# Recognition of an Emticicia NUDIX hydrolase by a helical minibinder

The target is a NUDIX hydrolase from Emticicia, possibly one domain of a larger protein.

Target sequence: MPIKTQEAALKFYGHQIRVRVCGICIENEQILLVCHKGIVNDNDVWLPPGGGVEDGEQLPNALAREFLEETGLEIRVGRFLFVSEFIHYPLHGVELYFEVKVVSGALRTGHDPEADHHLQVIKEVKWVPVKNREYVSEELYRKINNQDV

The binder is an 83-residue miniprotein that meets it with two helices.

Starting design: MSEEEIREELEEEKEYAEELADEIMAKISQLQEIGKSKSEQAEEAYREVAGNLREVIKEFNESQERIGELKEELEEKIFRKRS

Here is the predicted structure of the unmutated complex.
């Protein structure tokens, strides 16, 4: 990538923060996660449902929209829990995590057409034990545990 | 620290963390509003608020670490009293 092009993008975008919202949904000591298929190979990643906030969109509405798209479930968005910051030159982002409760709907799995914008495809949605380190990273578990979710 | 002192410090830290969380939400709302404009003044204001947001997030994360440490210490105190 040309350094001058990156510097121009950084000047314009390097001070704009990308906001994402994610939902921590725990029932019966299980957390709802979605599997994102990697771009090239079997590098699957399990994450709480969520996505980017669109222009003019309120945070709870963004989370409900993404949650429905990814899981088929309607939710009630609760309190803010924690935040993760990520910086990948030239982009700067924050992910805001909220407590959520399922209101209605049937869990579904399958392709999410909007996932192609992120170079990832939702492969599966499932409830997993919150203590299962194969699915729940140590960092995520610690942050959840600190919040008494 | 005694169990009572740990519980008191934990409650104070949780209250502080809630204040920081409110500040984080407020600054994100500010950034969304400022970001609608492309003027030089808006870009400068955006940079300042974004920098402040990063500092508040850092403080919030440090507070969360202290909360985690206090909770571990409290659990250890309770366990030792039961044994």
């Amino acid at each position: 990538m040309p350094i001058k092009t990156q510097e121009a993008a950084l000047k314009f975008y390097g001070h704009q923060i990308r906001v994402r919202v994610c939902g921590i949904c725990i029932e019966n000591e299980q957390i709802l996660l979605v599997c994102h298929k990697g771009i090239v190979n079997d590098n699957d990643v399990w994450l709480p449902p969520g996505g980017g906030v669109e222009d003019g969109e309120q945070l709870p509405n963004a989370l409900a929209r993404e949650f429905l798209e990814e899981t088929g479930l309607e939710i009630r968005v609760g309190r803010f829990l924690f935040v993760s910051e990520f910086i990948h030159y030239p982009l700067h982002g924050v992910e805001l995590y909220f407590e959520v409760k399922v209101v209605s709907g049937a869990l579904r799995t399958g392709h999410d057409p909007e996932a192609d914008h992120h170079l990832q495809v939702i492969k599966e949605v499932k409830w997993v034990p919150v203590k299962n380190r194969e699915y729940v990273s140590e960092e995520l578990y610690r942050k959840i545990n600190n919040q008494d979710v | 620290m005694s169990e009572e002192e740990i519980r008191e410090e934990l409650e104070e830290e949780k209250e502080y963390a809630e204040e920081l969380a409110d500040e984080i939400m407020a600054k994100i709302s500010q950034l969304q509003e400022i970001g609608k404009s492309k003027s030089e003044q808006a870009e400068e204001a955006y940079r300042e608020v974004a920098g402040n947001l990063r500092e508040v997030i850092k403080e919030f994360n440090e507070s969360q670490e202290r909360i985690g440490e206090l909770k571990e210490e409290l659990e250890e105190k309770i366990f030792r009293k039961r044994s």

The site centres on target strands bearing hydrophobic residues, including Phe82, Val83, Leu96 and Phe98, with Phe80 in an adjoining loop. Polar groups come from the target's Glu85, its loop around Gln16 and its tail, Asn145 to Asp148.

All structures and binding outcomes here are computed, not measured. Each step mutates the parent sequence, meaning the best design so far, and is compared with it.

## Step 1: K71G

The predicted affinity of K71G comes out behind that of the parent sequence. Binder Lys71, on helix 2, forms a salt bridge with target Asp148 and hydrogen bonds to the backbone of Asn145 and Asn146. Glycine makes no steady contact, and the backbone bond from binder Gln64 to target Asn146 also disappears. Either the lost contacts or glycine's tendency to loosen helices could be responsible.

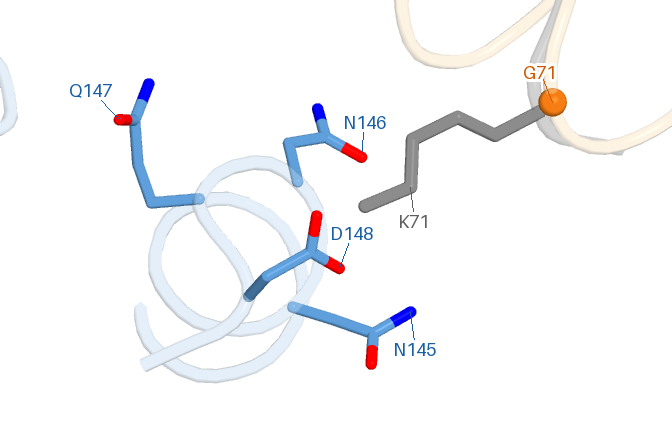
K71G beside target Asn145 to Asp148, with the old side chain gray, the new residue orange and target residues blue. Throughout, dashed lines are the polar contacts of just the one model drawn; the discussion ignores those that don't recur across predictions.

## Step 2: Q64Y

In mutant Q64Y, predicted binding is greatly diminished. Binder Gln64, on helix 2, hydrogen bonds to target Gln147 and, through its own backbone, to Asn146. Tyrosine instead lies against these residues, Phe82 and Lys143, and bonds to the Lys143 backbone. The bulky ring touches more of the target but may fit this polar edge poorly.

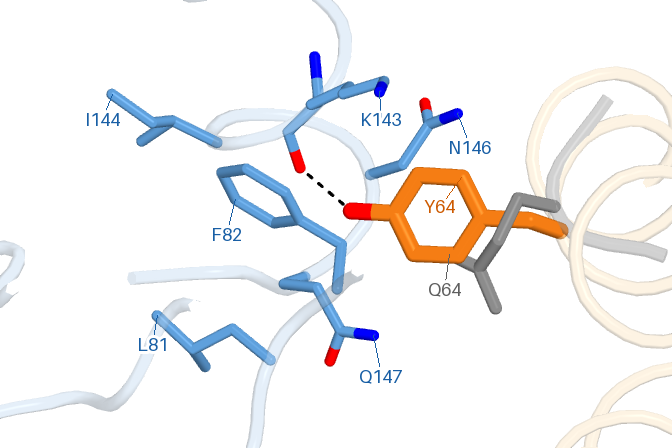
Q64Y with target Phe82, Lys143, Asn146 and Gln147.

## Step 3: G68N

Modelling of G68N gives essentially unaltered binding. Binder Gly68, on helix 2, grazes target Asn146, whereas asparagine rests against target Arg142. The new contact brings no evident benefit, and the mutation is not kept.

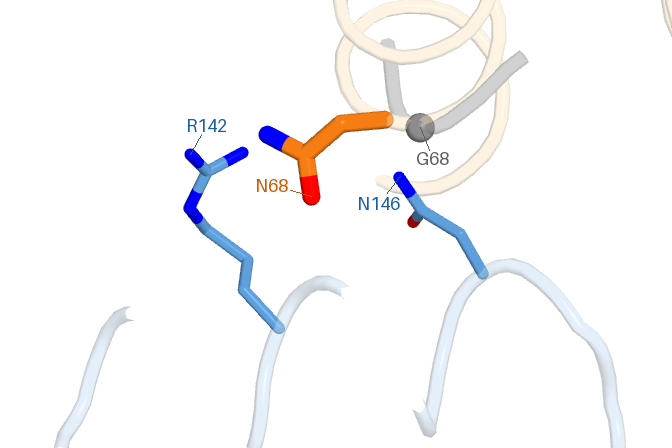
G68N with target Arg142 and Asn146.

## Step 4: M25L

The M25L variant shows improved predicted binding and becomes the parent sequence. Binder Met25, on helix 1, contacts target Phe80 and Phe98, while leucine retains only Phe80. The contacts do not explain the gain, though leucine, being less flexible, may cost less to immobilize against an aromatic surface.

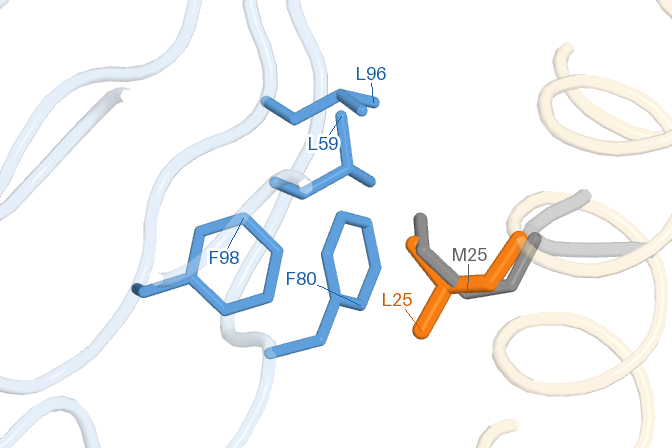
M25L among target Leu59, Phe80, Leu96 and Phe98.

## Step 5: I57V/F60L/N61Y

Given I57V/F60L/N61Y, predicted binding drops sharply. On binder helix 2, shortening Ile57 to valine keeps target Val83 but loses Glu85. Binder Phe60 spans target Phe80, Phe82 and Val83, whereas leucine reaches only Phe80. Position 61 stays marginal with either residue.

Elsewhere, binder Glu65 gains a salt bridge to target Arg142, but hydrogen bonds to target Gln16 and Gln147 vanish. Thinner coverage of the hydrophobic strands is a plausible cause, although no single mutation is isolated.

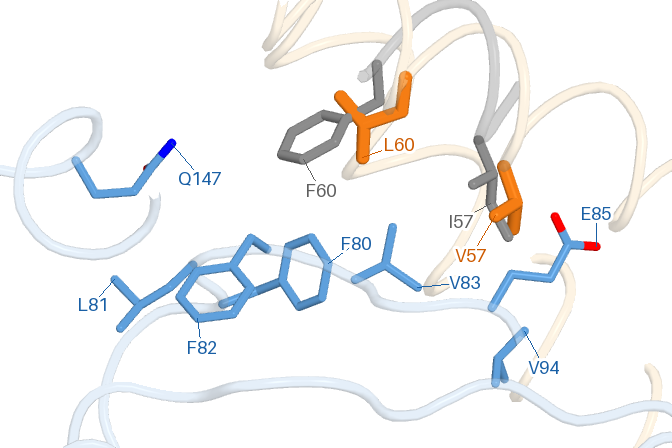
F60L and I57V with target Phe80, Phe82, Val83 and Glu85.

## Step 6: G51K

What G51K does, in the prediction, is leave binding about as it was. Neither glycine nor lysine makes steady contact with the target from this helix 2 position, which probably explains the indifference. The parent sequence stands.

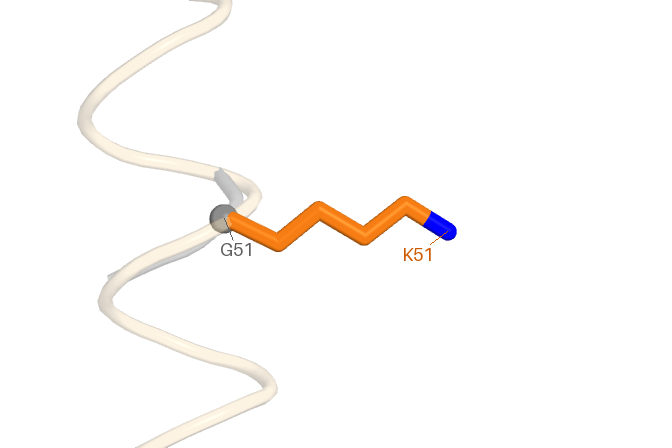
G51K, with no target residue near enough to be drawn.

## Step 7: G35D

The computed affinity of G35D comes out roughly even with the parent sequence, which is retained. The backbone of binder Gly35, on helix 1, hydrogen bonds to target Gln16, while aspartate holds no lasting contact. That bond seems to be worth little, perhaps because water can replace it.

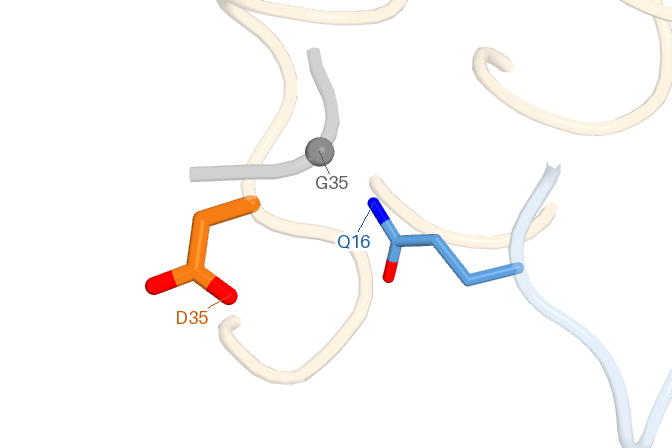
G35D beside target Gln16.

## Step 8: A21G/R54H/E73M

In mutant A21G/R54H/E73M, predicted binding is enhanced, and all three mutations are carried forward. Binder Arg54, on helix 2, pairs with target Glu85 in the starting design but only leans on target His92 in the parent sequence. Histidine hydrogen bonds to Glu85 and sits against both it and Ile87, a mixed surface suited to a compact polar ring.

On helix 1, trimming binder Ala21 to glycine loosens its contact with target Phe80, while binder Leu25 now reaches target Phe98. Position 73 makes no steady contact before or after. Histidine offers the most visible explanation, but the gain can only be assigned to the set.

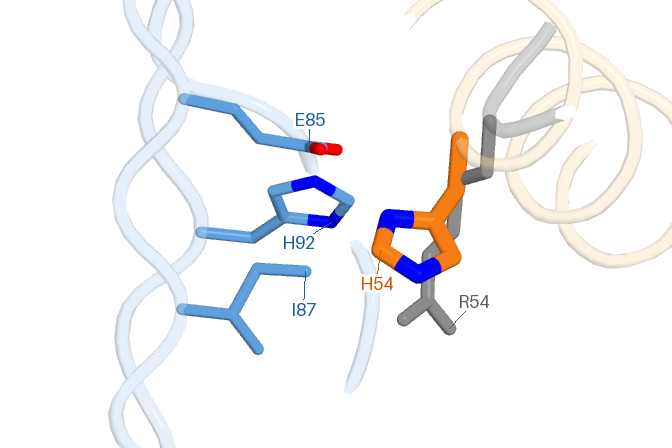
R54H with target Glu85, Ile87 and His92.

## Step 9: K14R/Q64D/G68A

Modelling of K14R/Q64D/G68A gives about the same binding, so the set is not adopted. Arginine at binder position 14, on helix 1, preserves lysine's salt bridge to target Asp148 and adds a bond to the Asn146 backbone. Binder Asp64 gives up target Gln147 for a salt bridge with Lys143 and a side-chain bond to Asn146.

Binder Ala68 only brushes target Asn146, as glycine does, and binder Lys71 loses its hold on that residue. Gains and losses may cancel. In this company at least, position 64 accepts a different polar side chain.

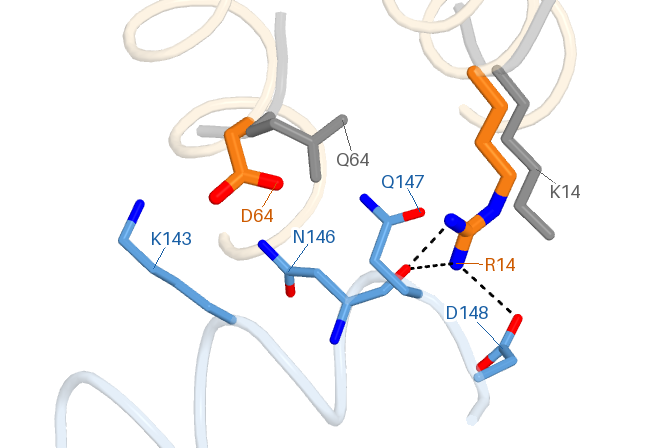
Q64D and K14R with target Lys143, Asn146, Gln147 and Asp148.

## Step 10: K71A

The K71A variant shows practically unchanged predicted binding and is not kept. Alanine forfeits the salt bridge to target Asp148 and the bonds to the Asn145 and Asn146 backbone, so these appear dispensable. Since alanine favors helices and glycine does not, the K71G penalty more likely reflects backbone flexibility, although the two steps have different parent sequences.

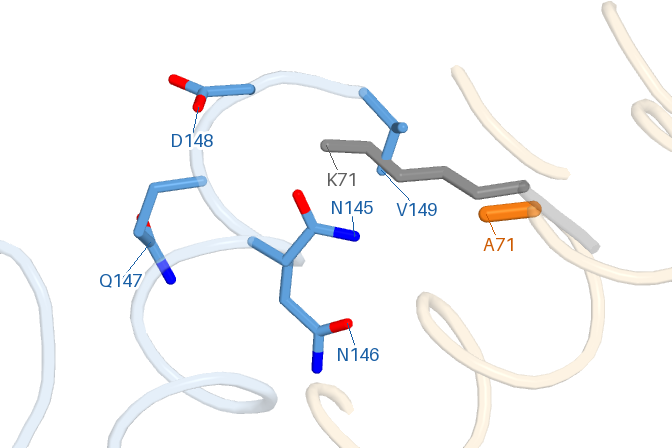
K71A beside target Asn145 to Val149.

## Step 11: L25R

Given L25R, computed binding falls steeply. Binder Leu25 nestles against target Phe80 and Phe98. With arginine, the binder adopts a different pose in which this residue merely skims target Phe12. The cost of burying a charge among aromatic rings probably disfavors the original arrangement.

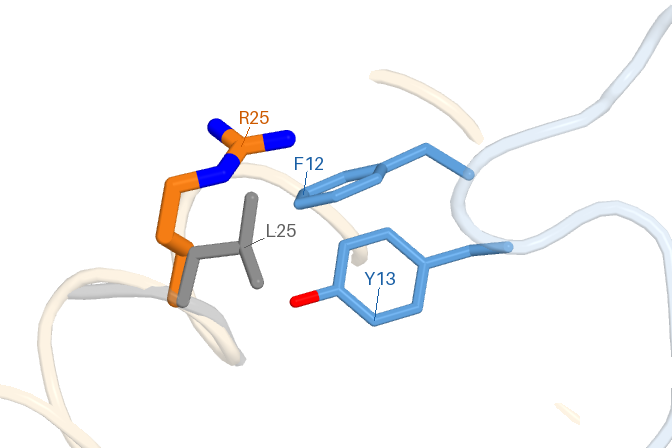
L25R near target Phe12 and Tyr13, with the old binder laid onto the new pose.

## Step 12: F60W

The expected effect of F60W is to leave binding much as it was. Tryptophan covers target Phe80, Phe82 and Val83 just as phenylalanine does. Binder Gln64 gains a hydrogen bond to target Asn146, while binder Ile57 loses target Val94. The surface appears to accept a larger aromatic without rewarding it, and phenylalanine stays.

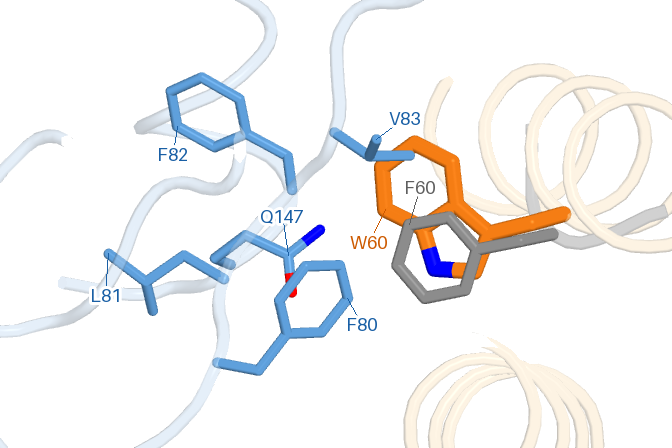
F60W over target Phe80, Phe82 and Val83.

## Step 13: L25F

Set against the parent sequence, the predicted affinity of L25F comes out behind. Phenylalanine reaches target Leu59 and Leu96 as well as Phe80 and Phe98. However, binder Lys14 loses its salt bridge to target Asp148, and binder Gln64 its backbone bond to target Asn146. The larger ring may shift the helices enough to disturb these distant contacts.

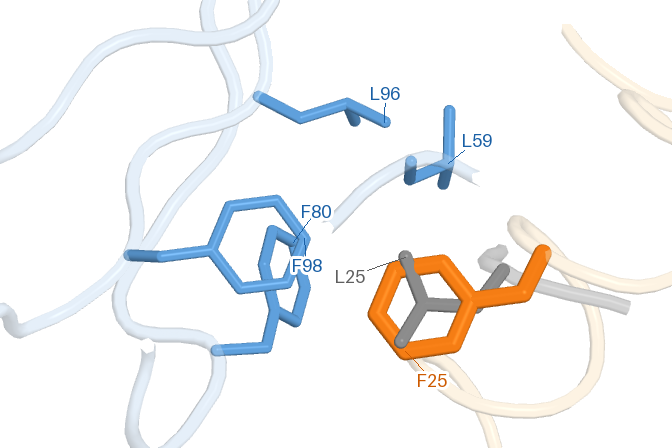
L25F among target Leu59, Phe80, Leu96 and Phe98.

## Step 14: L25M/L53F/Q64Y

In mutant L25M/L53F/Q64Y, modelled binding is greatly diminished. Binder Met25 adds target Leu96 to leucine's contacts. On helix 2, binder Leu53 hardly reaches the target, whereas phenylalanine meets its Ile17, Glu85, His92 and Val94. Binder Tyr64 again lies against target Phe82, Lys143, Asn146 and Gln147.

Further contacts form around target His15 and Ile17, but binder Ile28 and Ile57 lose target Val19 and Val94, respectively, and binder Lys71 loses its bond to target Asn146. Q64Y is the leading suspect, given its large penalty alone, and undoing M25L may add to the cost.

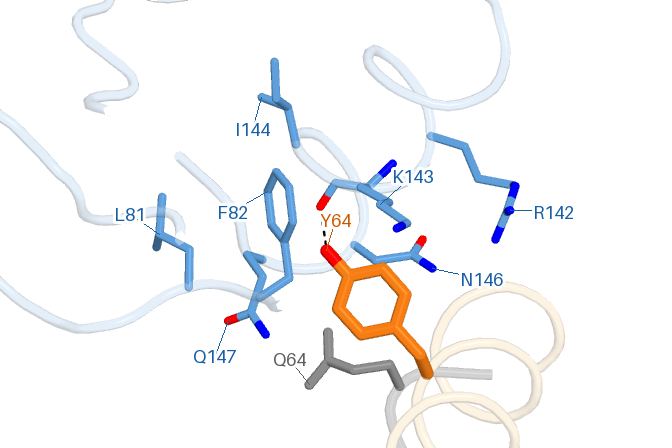
Q64Y with target Phe82, Arg142, Lys143, Asn146 and Gln147.

## Step 15: L25A/E43P/L53H

Modelling of L25A/E43P/L53H gives severely impaired binding. The binder cannot be placed reliably, so its new contacts are unknown. Alanine removes most of the side chain that meets target Phe80 and Phe98. Binder Glu43 has no steady target contact, but proline could distort helix 2, and histidine at 53 brings polarity near target Ile17 and Val94. Any of these may contribute.

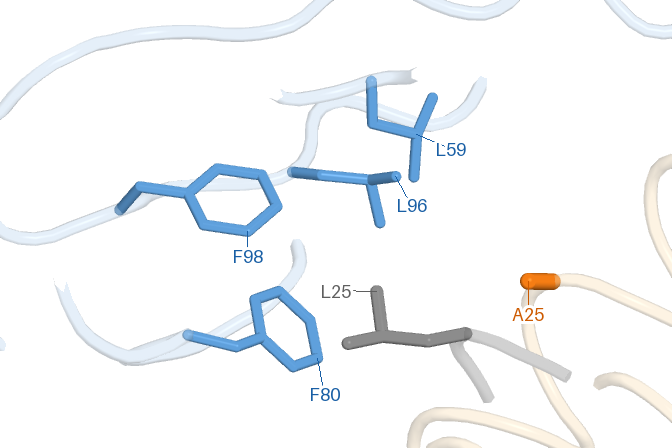
L25A with target Leu59, Phe80, Leu96 and Phe98.

## Step 16: S37E/Y46T/N61F

The S37E/Y46T/N61F variant shows little change in predicted binding and is not adopted. Binder Tyr46, on helix 2, lies along target His15 and Gln16 and bonds to the Ile17 backbone, while threonine only grazes that loop. Binder Phe61 meets target Val83 more fully than asparagine does, and binder Ala50 and His54 pick up target Tyr13. Loop position 37 remains without steady contact. Either the tyrosine matters little or the new packing compensates.

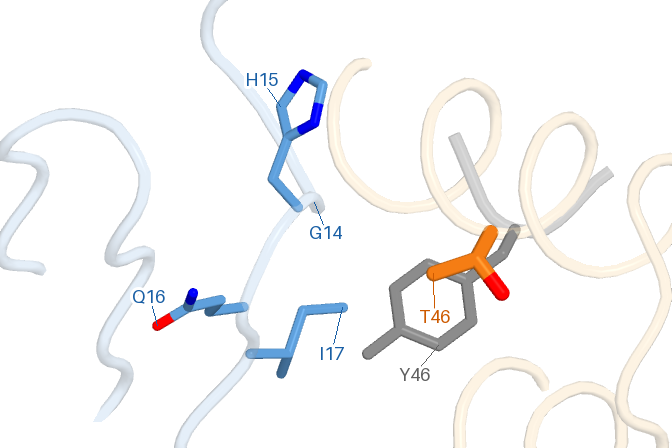
Y46T beside target Gly14, His15, Gln16 and Ile17.

## Step 17: G21Y/I28G/G68L

Given G21Y/I28G/G68L, predicted binding drops far below that of the parent sequence, and no dependable bound arrangement emerges. Glycine strips away binder Ile28, which covers target Val19, Leu59 and Leu96, and may weaken helix 1. Tyrosine and leucine replace glycines lying close to target Phe80 and Asn146, respectively, where room may be limited. Both a cavity and crowding are plausible, and their effects cannot be separated.

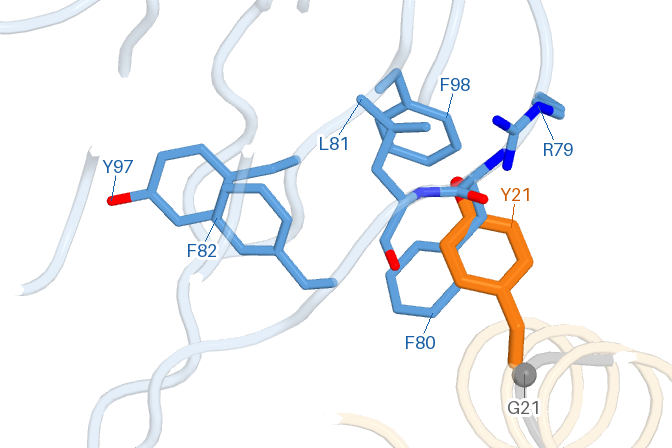
G21Y near target Arg79, Phe80, Phe82 and Phe98, with the variant laid onto the earlier design's pose.

## The resulting design: A21G/M25L/R54H/E73M

The best design combines M25L with A21G/R54H/E73M. It is predicted to bind better than the starting design, and its interface is modelled with confidence.

Final sequence: MSEEEIREELEEEKEYAEELGDEILAKISQLQEIGKSKSEQAEEAYREVAGNLHEVIKEFNESQERIGELKEMLEEKIFRKRS

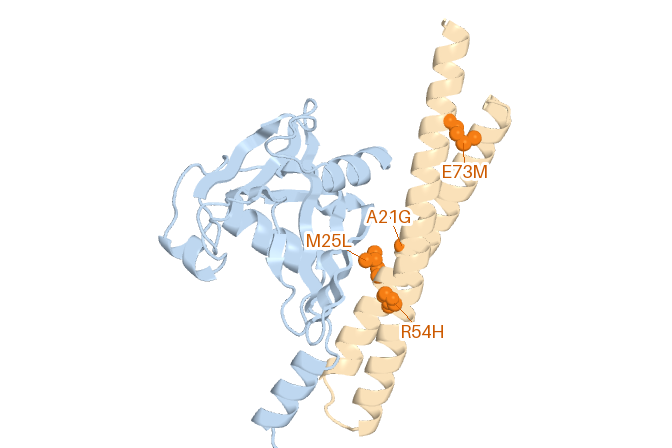
The whole final complex, with the target pale blue, the binder pale orange and side chains that differ from the start as orange spheres.

## What this target wants from a binder

The predictions favor a well-fitted hydrophobic face over the target's strands. Binder position 25 gives the clearest evidence: against target Phe80 and Phe98, leucine does better than methionine or phenylalanine, and far better than arginine. Position 60 accepts phenylalanine or tryptophan over target Phe80, Phe82 and Val83. Binder Ile28 and Ile57 complete this face. Variants that shrink positions 28, 57 or 60 fare badly, though each carries other mutations too.

Around that core, the predictions favor modestly sized polar residues. Binder His54 meets target Glu85 and Ile87 as part of a beneficial set with Gly21 and Met73. Position 64 suits glutamine and tolerates aspartate in combination. Binder Lys14 or Arg14 pairs with target Asp148, whereas position 71 seems to need helix stability more than charge.

The changes to avoid, on these predictions, are arginine or an aromatic ring at 25, tyrosine at 64 and glycine at 71. Extra contact alone is a poor guide, since several bulkier variants touch more of the target yet are expected to bind less well.